Mutations in an antibody Fv against a EutN/CcmL family microcompartment protein

The target was a EutN/CcmL family microcompartment protein from Phycisphaerae.

Target sequence: MIIAKVTGKIVATVKDAGFDGKKLAVVHAHIIKDGKLTPGQTVLVANDDLGAGEGDLVVVTQGSSARMAPSMKSCATDAVVVALIDRIDADGNVVFKKGGN

Starting Fv, with heavy (HC) and light (LC) chains each numbered sequentially: VH: EVQLVESGGGLVQPGGSLRLSCEASEITLKDNWMNWVRQAPGKGLEWVSIIDIYGIKFYADSVKGRFTISRDNSKNTMYLQMNSLRAEDTAVYYCARDQGPSGLDFWGQGTLVTVSS VL: QSVLTQPPSVSAAPGQKVTISCSGSSSNIGRIYVSWYQQLPGTAPKLLIYDNNKRPSGIPDRFSGSKSGTSATLGITGLQTGDEADYYCGTLNLGNAGRVFGGGTKLTVL

In silico complex, binder last:
């Protein structure tokens, strides 16, 4: 599992029966380096049934059939948002706070 | 071989507090996602809390505000501070290593917490 | 009520085959890997199957896992009396990055 920032939303609307609007988030993998939330290299698309907004920090897992080519940035639709992160404290410092800076 | 050893269980009155410990060997807790999972007598498994490699914490709704997960990396030990204990918190408490999508691959032996008048 | 539904019990004779079902939803079993845990009487749970269908080292190949749609199945062949245990399916839980387990299935070998 990884942490990531939501940088975009994709709403797929299908008019045919059996599929109601799929909520997909574009997420940017992040790490904590030197007490700071630091962007990584990986961008992926994740299924988001939790309703994360742009700028939110989330926990993302790979799905059961997830496949990542090294050159692909937004192609994995098997990834799933499994939590929203409200706050990160590290070494007595606030590294992240939802709705803040 | 990875080993997880829980301790600190016992008998406590409702409203009381206990601190559980999970000491790890052959793994470094700071590099692993770690869980507490409990099992009431004769009942199924119930997830309680998780701590990630950065110290990010999540809790089951049933324990939010009463339980606090933490770790001491220098002692390679994870803790569960349990406050305002209730009868429904009576269970064996296990610590377990999280492998993300691959599940909980190592479990401790468990420690029994009994909350009774 | 459990998000993942298992039968409360199953039974079969030694040497026979049994399956244990785990029913979930498109948001859990449909998207997220399933794991299975064995809990022998008086012991801690042990990982039995991971990544839907893989066995950890030391688990014999008479234990198998599969997934179809929103359901997962644990299969056990060549039943032995030592297989009497509770069996739990599990996935990641949406909302808190934790775990959700099925209610458990008690296997009796008669």
């Amino acid at each position: 599992m990884i942490i990531a920032k939501v940088t975009g939303k994709i709403v797929a609307t299908v008019k045919d029966a059996g599929f109601d609007g799929k909520k997909l988030a574009v997420v940017h993998a992040h790490i904590i380096k030197d007490g700071k939330l630091t962007p990584g290299q990986t961008v992926l698309v994740a299924n988001d049934d939790l309703g994360a907004g742009e700028g939110d920090l989330v926990v993302v897992t790979q799905g059961s059939s997830a496949r990542m080519a090294p050159s692909m940035k937004s192609c994995a639709t098997d990834a799933v948002v499994v939590a929203l992160i409200d706050r990160i404290d590290a070494d007595g410092n606030v590294v992240f706070k939802k709705g803040g800076n | 071989e990875v080993q997880l050893v829980e301790s600190g269980g016992g008998l406590v009155q409702p409203g009381g507090s206990l601190r559980l410990s999970c000491e790890a060997s052959e793994i470094t807790l700071k590099d692993n996602w770690m869980n507490w999972v409990r099992q009431a007598p004769g009942k199924g498994l119930e997830w309680v809390s998780i701590i990630d490699i950065y110290g990010i914490k999540f809790y089951a709704d049933s324990v939010k505000g009463r339980f606090t997960i933490s770790r001491d990396n220098s002692k390679n030990t994870m803790y569960l501070q349990m406050n305002s204990l209730r009868a429904e918190d009576t269970a064996v408490y296990y610590c377990a290593r999280d492998q993300g999508p691959s599940g909980l691959d190592f479990w401790g032996q468990g420690t029994l917490v009994t909350v009774s008048s | 009520q459990s998000v993942l539904t298992q039968p409360p019990s199953v039974s079969a004779a030694p040497g026979q085959k049994v399956t244990i079902s785990c029913s979930g939803s498109s948001s859990n079993i449909g998207r997220i890997y399933v794991s299975w845990y064995q809990q022998l009487p008086g012991t801690a749970p042990k990982l039995l199957i991971y990544d839907n269908n893989k066995r950890p080292s030391g688990i014999p190949d008479r234990f198998s896992g599969s997934k179809s749609g929103t359901s997962a199945t644990l299969g056990i062949t060549g039943l032995q009396t030592g297989d009497e245990a509770d069996y739990y399916c599990g996935t990641l839980n949406l909302g808190n990055a934790g775990r959700v387990f099925g209610g458990g299935t008690k296997l009796t070998v008669l």

All structures and binding effects were computed rather than measured, and may be mistaken.

The first mutant, LC R31G with LC L92Y, was predicted to bind much more weakly than the starting design, which remained the template. LC R31 in CDR-L1 had formed a salt bridge with target D49, and LC L92 in CDR-L3 had packed against target M1 and T61. Glycine removed the charge and tyrosine added bulk, but the mutant could not be placed reliably and neither effect was isolated.

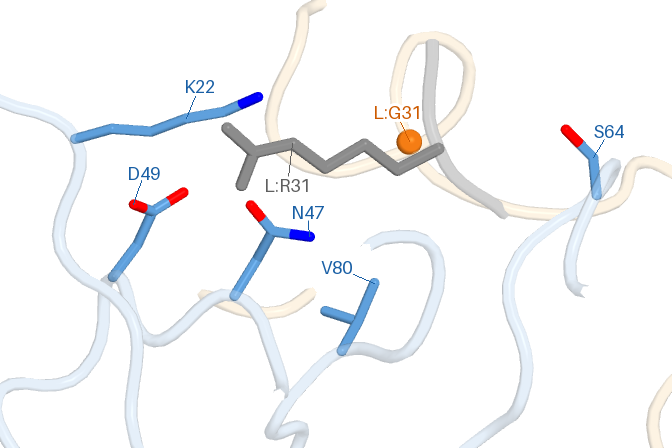
LC R31G overlaid on the template pose near target N47, D49, S64 and V80, with the old side chain gray, the new one orange and target residues blue. In every panel, a dashed line is a polar contact in that particular model; the discussion ignores those that don't recur across predictions.

LC A97I was predicted to be damaging. The CDR-L3 alanine had shared a backbone hydrogen bond with V82 in a target strand. The mutant's pose was uncertain, but a bulky, branched side chain may have hindered the close approach that backbone pairing needs.

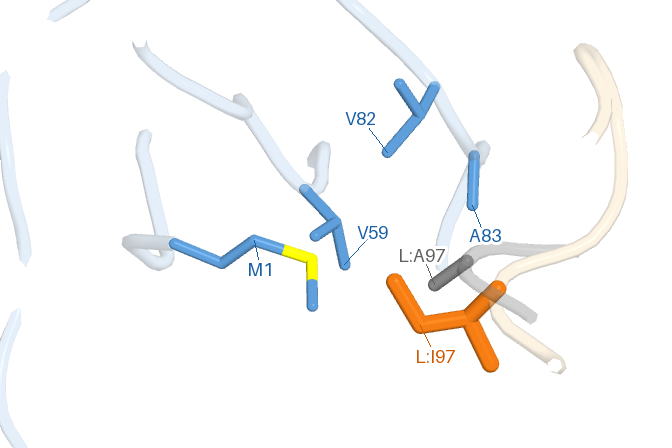
LC A97I with target M1, V59, V82 and A83.

HC W33Y with HC F58M scored far below the template. HC W33 in CDR-H1 had rested against target M1 and V59, and HC F58 in CDR-H2 against target V59 and A83. Both mutations reshaped the cover over this nonpolar patch, although no dependable pose emerged to show which mattered.

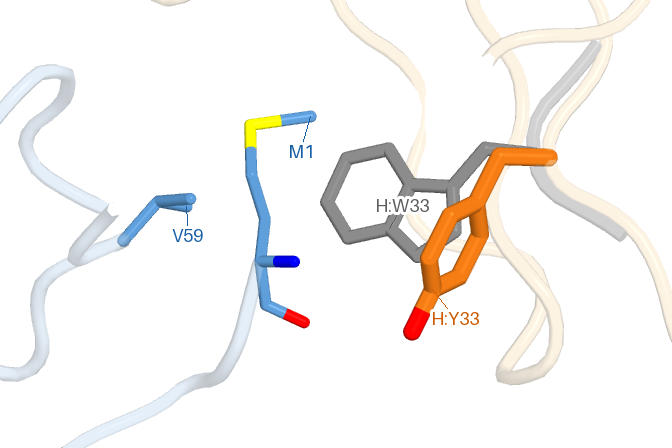
HC W33Y overlaid on the template pose, with target M1 and V59.

The combination of HC F58N and HC D98E was expected to hurt binding badly, and left the binding geometry unresolved. Asparagine is a small, polar substitute for a ring lying on target V59 and A83, whereas HC D98 in CDR-H3 had only grazed target M1. Loss of the ring was the more plausible cause, but was not tested alone.

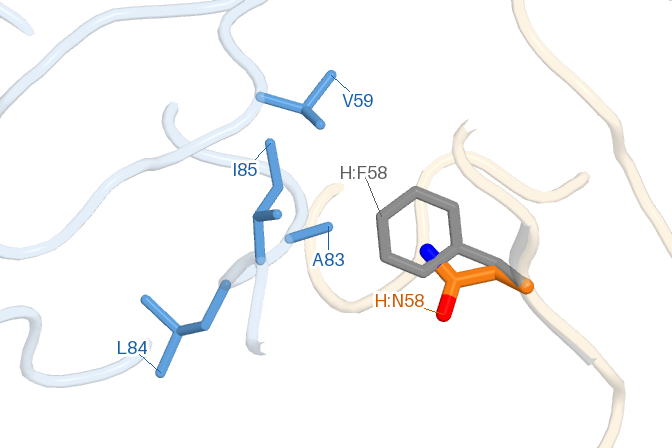
HC F58N overlaid on the template pose, with target V59, A83, L84 and I85.

LC I32H was predicted to bind far worse. The CDR-L1 isoleucine had made a hydrophobic contact with target V80, and the mutant had no reliable placement. A polar imidazole was probably a poor partner for that valine.

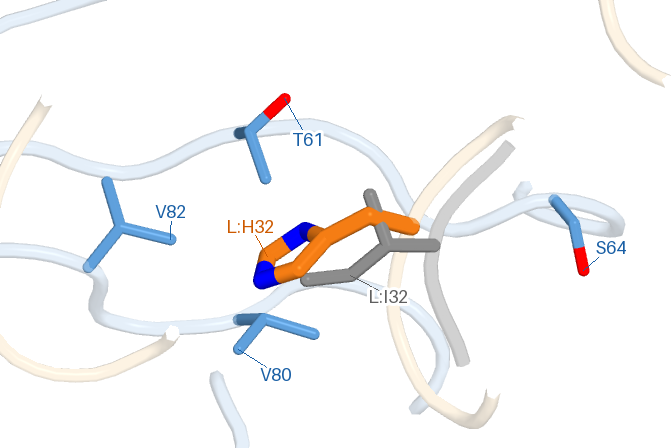
LC I32H overlaid on the template pose, with target T61, S64, V80 and V82.

HC D52I was predicted to bind more tightly and became the template. The CDR-H2 aspartate had made no consistent target contact. Isoleucine lightly touched target V59, and nearby HC Y54 gained a hydrogen bond to the backbone of target I32. Removing a charge beside a hydrophobic surface may have let the loop settle more favorably.

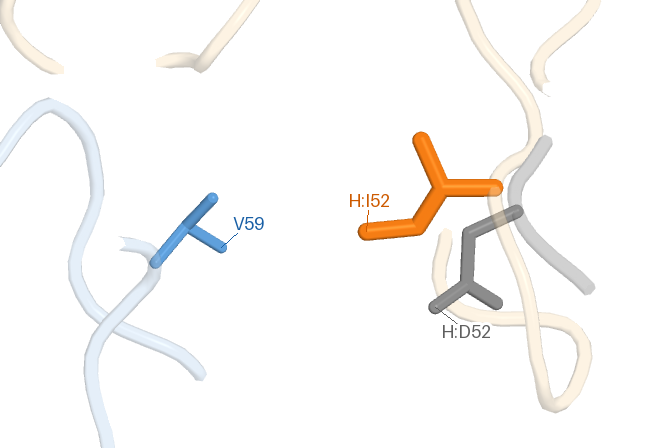
HC D52I with target V59.

HC Y54H with LC L92V scored below this new template. The CDR-H2 tyrosine had lain across target I3, I31 and I32; the shorter histidine lost the I3 contact and the hydrogen bond to the I32 backbone. At LC 92, valine contacted target V82 in place of M1 and T61. New packing of LC I32 on target V80 and LC A97 on target V59 evidently did not compensate.

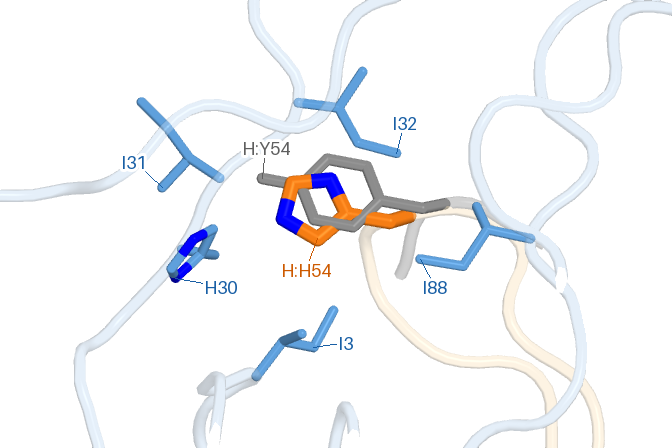
HC Y54H with target I3, H30, I31, I32 and I88.

Paired with LC G30A, HC Y54H was again predicted to weaken binding. Histidine retained only its packing against target I32, while the CDR-L1 mutation removed a marginal contact with target S64. The shared mutation suggested that tyrosine's reach and hydroxyl mattered, although histidine was never tested alone.

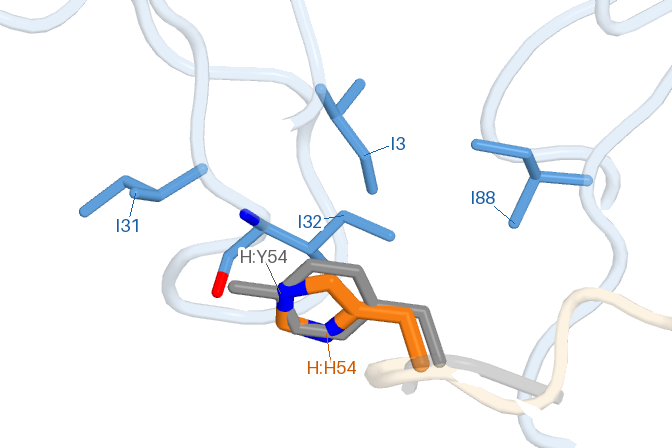
HC Y54H with target I3, I31, I32 and I88.

HC I56L with LC Y33S was predicted to bind worse. Leucine in CDR-H2 kept the isoleucine's contacts with target I3, I85 and I88. Serine in CDR-L1 only brushed target G63 and S64, where tyrosine had packed. Either that loss or a subtler misfit of leucine could have been responsible.

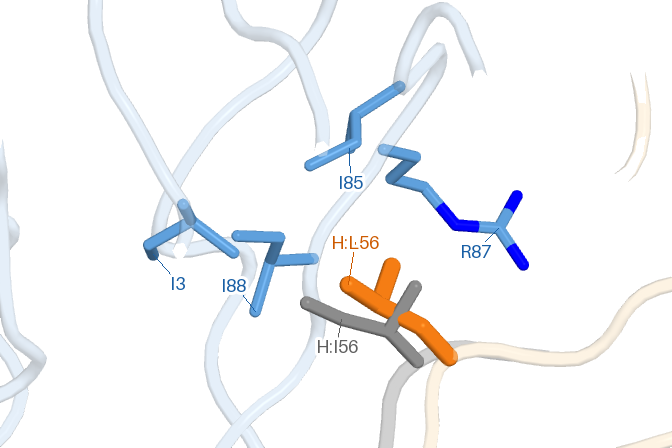
HC I56L with target I3, I85, R87 and I88.

The mutant carrying HC Y54I and LC L92S was predicted to bind much more weakly, and its position on the target was uncertain. Isoleucine lacked the hydroxyl available for bonding to the target I32 backbone, and serine lacked the hydrophobic bulk that had met target M1 and T61. Both could have contributed.

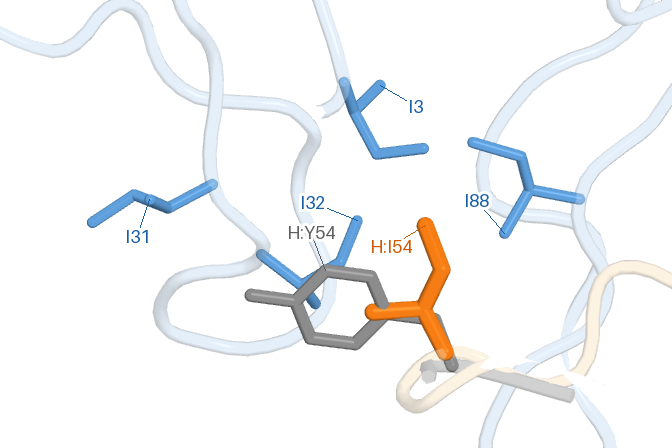
HC Y54I with target I3, I31, I32 and I88.

LC Y33N was predicted to be tolerated, with no clear change, and the template was kept. Like serine, asparagine made only glancing contact with target G63 and S64. The ring therefore seemed dispensable on this loop, which raised the possibility that HC I56L had contributed to the earlier decline.

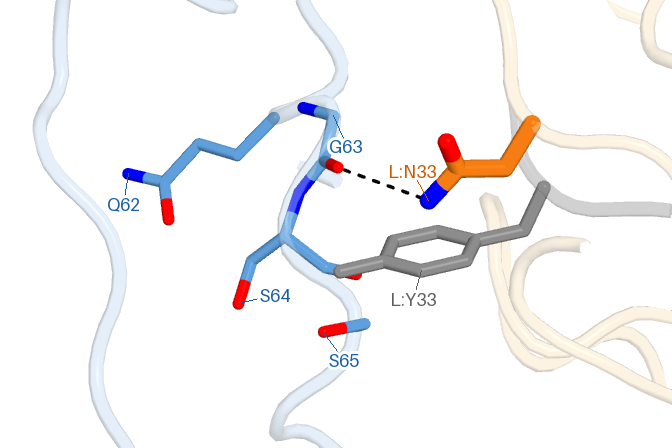
LC Y33N with target Q62, G63, S64 and S65.

LC S27N with LC N52S scored about level with the template and was not adopted. LC 27 in CDR-L1 stayed at the fringe of target D49, and LC 52 in CDR-L2 lost a faint contact with target S64. These peripheral polar exchanges apparently had little to gain or lose.

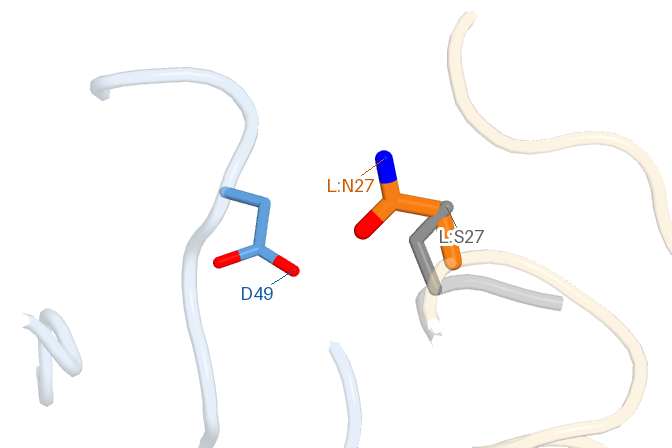
LC S27N with target D49.

HC Y54G was predicted to be severely damaging and gave no trustworthy pose. Glycine removed the whole side chain that had covered target I3, I31 and I32 and bonded to the I32 backbone. As a single mutation, it provided the clearest evidence that this tyrosine anchored the modelled interface.

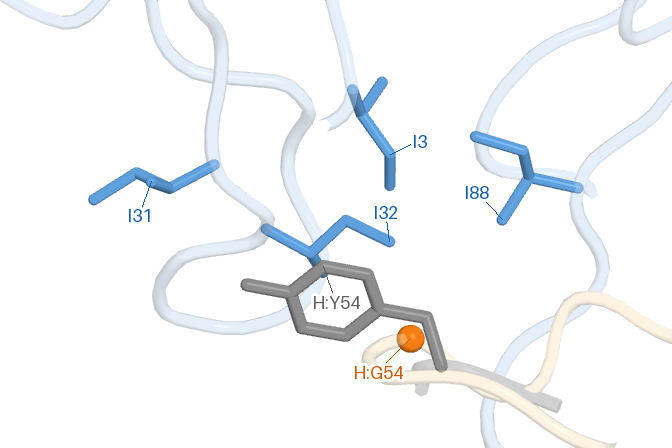
HC Y54G with target I3, I31, I32 and I88.

HC W33D with HC P101I was predicted to be advantageous, and both were carried into the template. Aspartate gave up the tryptophan's contact with target V59 but stayed against M1 and hydrogen bonded to its backbone, a plausible pairing for a carboxylate near the start of a chain. In CDR-H3, proline had only skimmed target T61 and Q62, whereas isoleucine packed against Q62 and G63.

The pose also shifted. HC I52 now packed against target V59, LC A97 against target M1 and LC R31 against target D49. HC I56 lost target I85, and LC R31 lost target N47 and its backbone bond to target S64. The gain could not be assigned to either mutation alone.

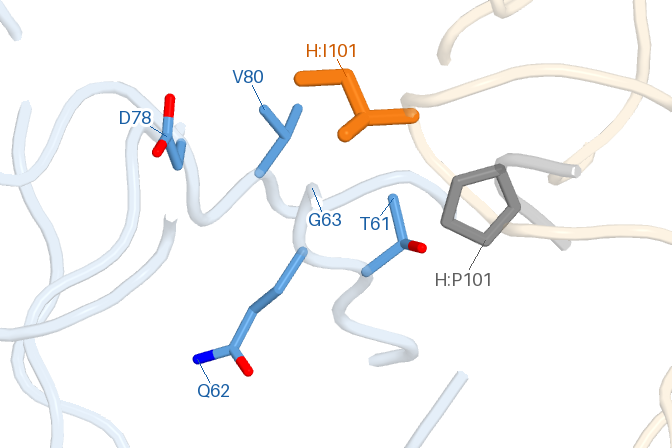
HC P101I with target T61, Q62, G63, D78 and V80.

LC G95F with LC A97S scored far below the updated template. Phenylalanine reached target L50 but lost the backbone hydrogen bond that glycine had made with target V82. Serine kept its own backbone pairing with V82 and added a side-chain bond there, but lost the alanine's packing on target M1 and V82. HC I52 picked up target M1, while LC L94 lost target V82. The added contacts probably could not offset the disturbed fit of CDR-L3.

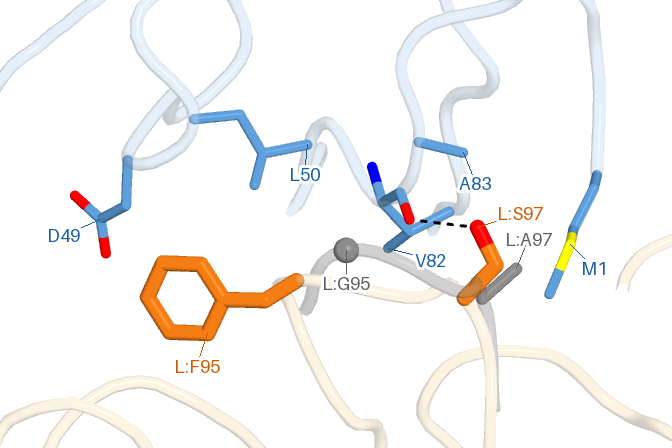
LC A97S and LC G95F with target M1, D49, L50, V82 and A83.

Together, HC Y54I and LC A97F were expected to hurt binding greatly, and the complex could not be modelled with confidence. The former removed the tyrosine at target I3, I31 and I32. The latter put a large ring where alanine had fitted against target M1 and V82. Both positions had already appeared sensitive in single mutants.

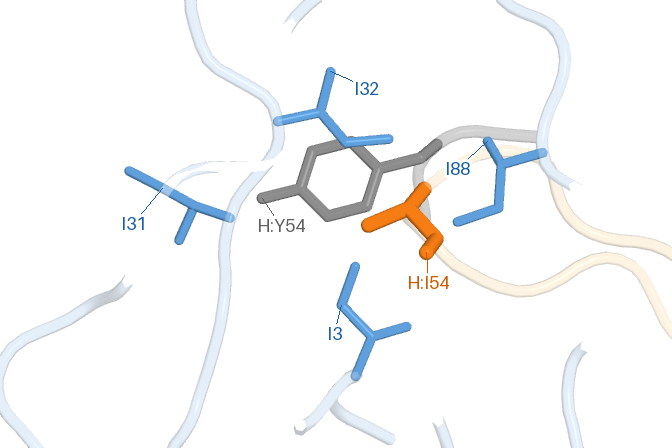
HC Y54I overlaid on the template pose, with target I3, I31, I32 and I88.

HC D105E with LC N93Q was predicted to bind better and became the template. Each mutation lengthened a side chain by a methylene. HC 105 in CDR-H3 still had no steady contact with the target, and LC 93 in CDR-L3 still only grazed target V82, so the contacts did not explain the gain.

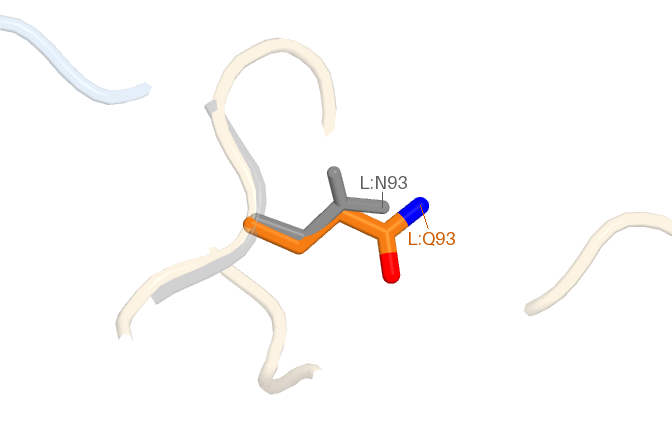
Close-up of LC N93Q, with no target residue near enough to be drawn.

HC G100M with LC A97I was predicted to bind far more weakly. Methionine in CDR-H3 packed against target Q62, which glycine had only brushed. LC I97 contacted target M1 and V59 but lost both packing and backbone pairing with V82. The pose shifted, bringing HC I101 onto target T61 and HC I56 onto target I3, while separating HC I50, I52 and F58 from target M1, V59 and A83, respectively. This was consistent with crowding at LC 97, though methionine may have contributed.

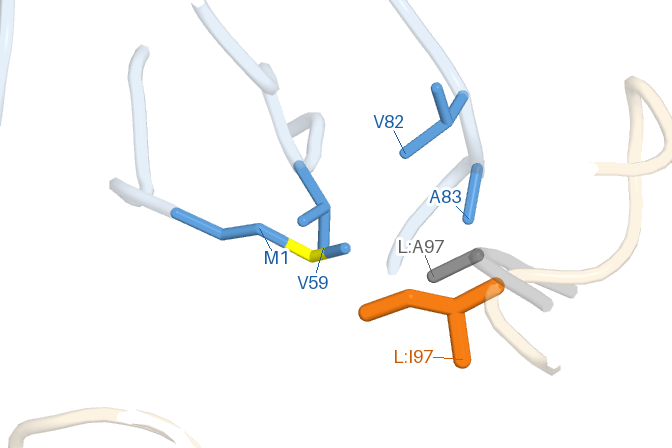
LC A97I with target M1, V59, V82 and A83.

The best design overall carried HC W33D, D52I, P101I and D105E, with LC N93Q. It was predicted to bind much more tightly than the starting Fv, and its interface was modelled with moderate confidence.

Final sequence: VH: EVQLVESGGGLVQPGGSLRLSCEASEITLKDNDMNWVRQAPGKGLEWVSIIIIYGIKFYADSVKGRFTISRDNSKNTMYLQMNSLRAEDTAVYYCARDQGISGLEFWGQGTLVTVSS VL: QSVLTQPPSVSAAPGQKVTISCSGSSSNIGRIYVSWYQQLPGTAPKLLIYDNNKRPSGIPDRFSGSKSGTSATLGITGLQTGDEADYYCGTLQLGNAGRVFGGGTKLTVL

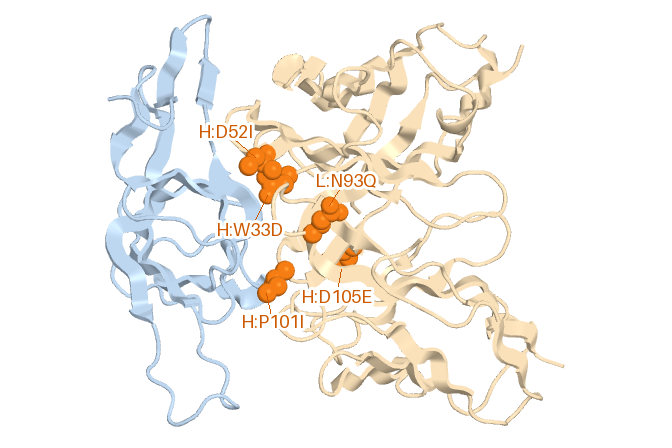
The final complex, with the target pale blue, the binder pale orange and side chains that differ from the start as orange spheres.

Overall, the predictions favored hydrophobic coverage of the target's strands, supported by hydrogen bonds to its backbone. In CDR-H2, this meant tyrosine at HC 54 for target I3, I31 and I32, and isoleucine rather than aspartate at HC 52 for target V59. The best design also kept HC F58 against target V59 and A83, HC I56 against target I88 and HC I50 against target M1. In CDR-L3, LC G95, N96 and A97 paired with the backbone of target V82, flanked by leucines at LC 92 and 94, and glycine at 95 and alanine at 97 appeared to suit the close fit.

Polar side chains appeared useful where they had a specific partner: HC D33 at the backbone of target M1, LC R31 at target D49 and HC S102 at target S64. HC I101 covered target Q62, G63 and D78, although its predicted benefit was seen only together with HC D33. The predictions argued most directly against removing HC Y54, enlarging LC A97 or putting histidine in place of LC I32. Replacements of LC R31, LC L92, LC G95 and HC F58 were also disfavored, but only in combinations, whereas LC 27, 33 and 52 tolerated the polar substitutions LC S27N, Y33N and N52S.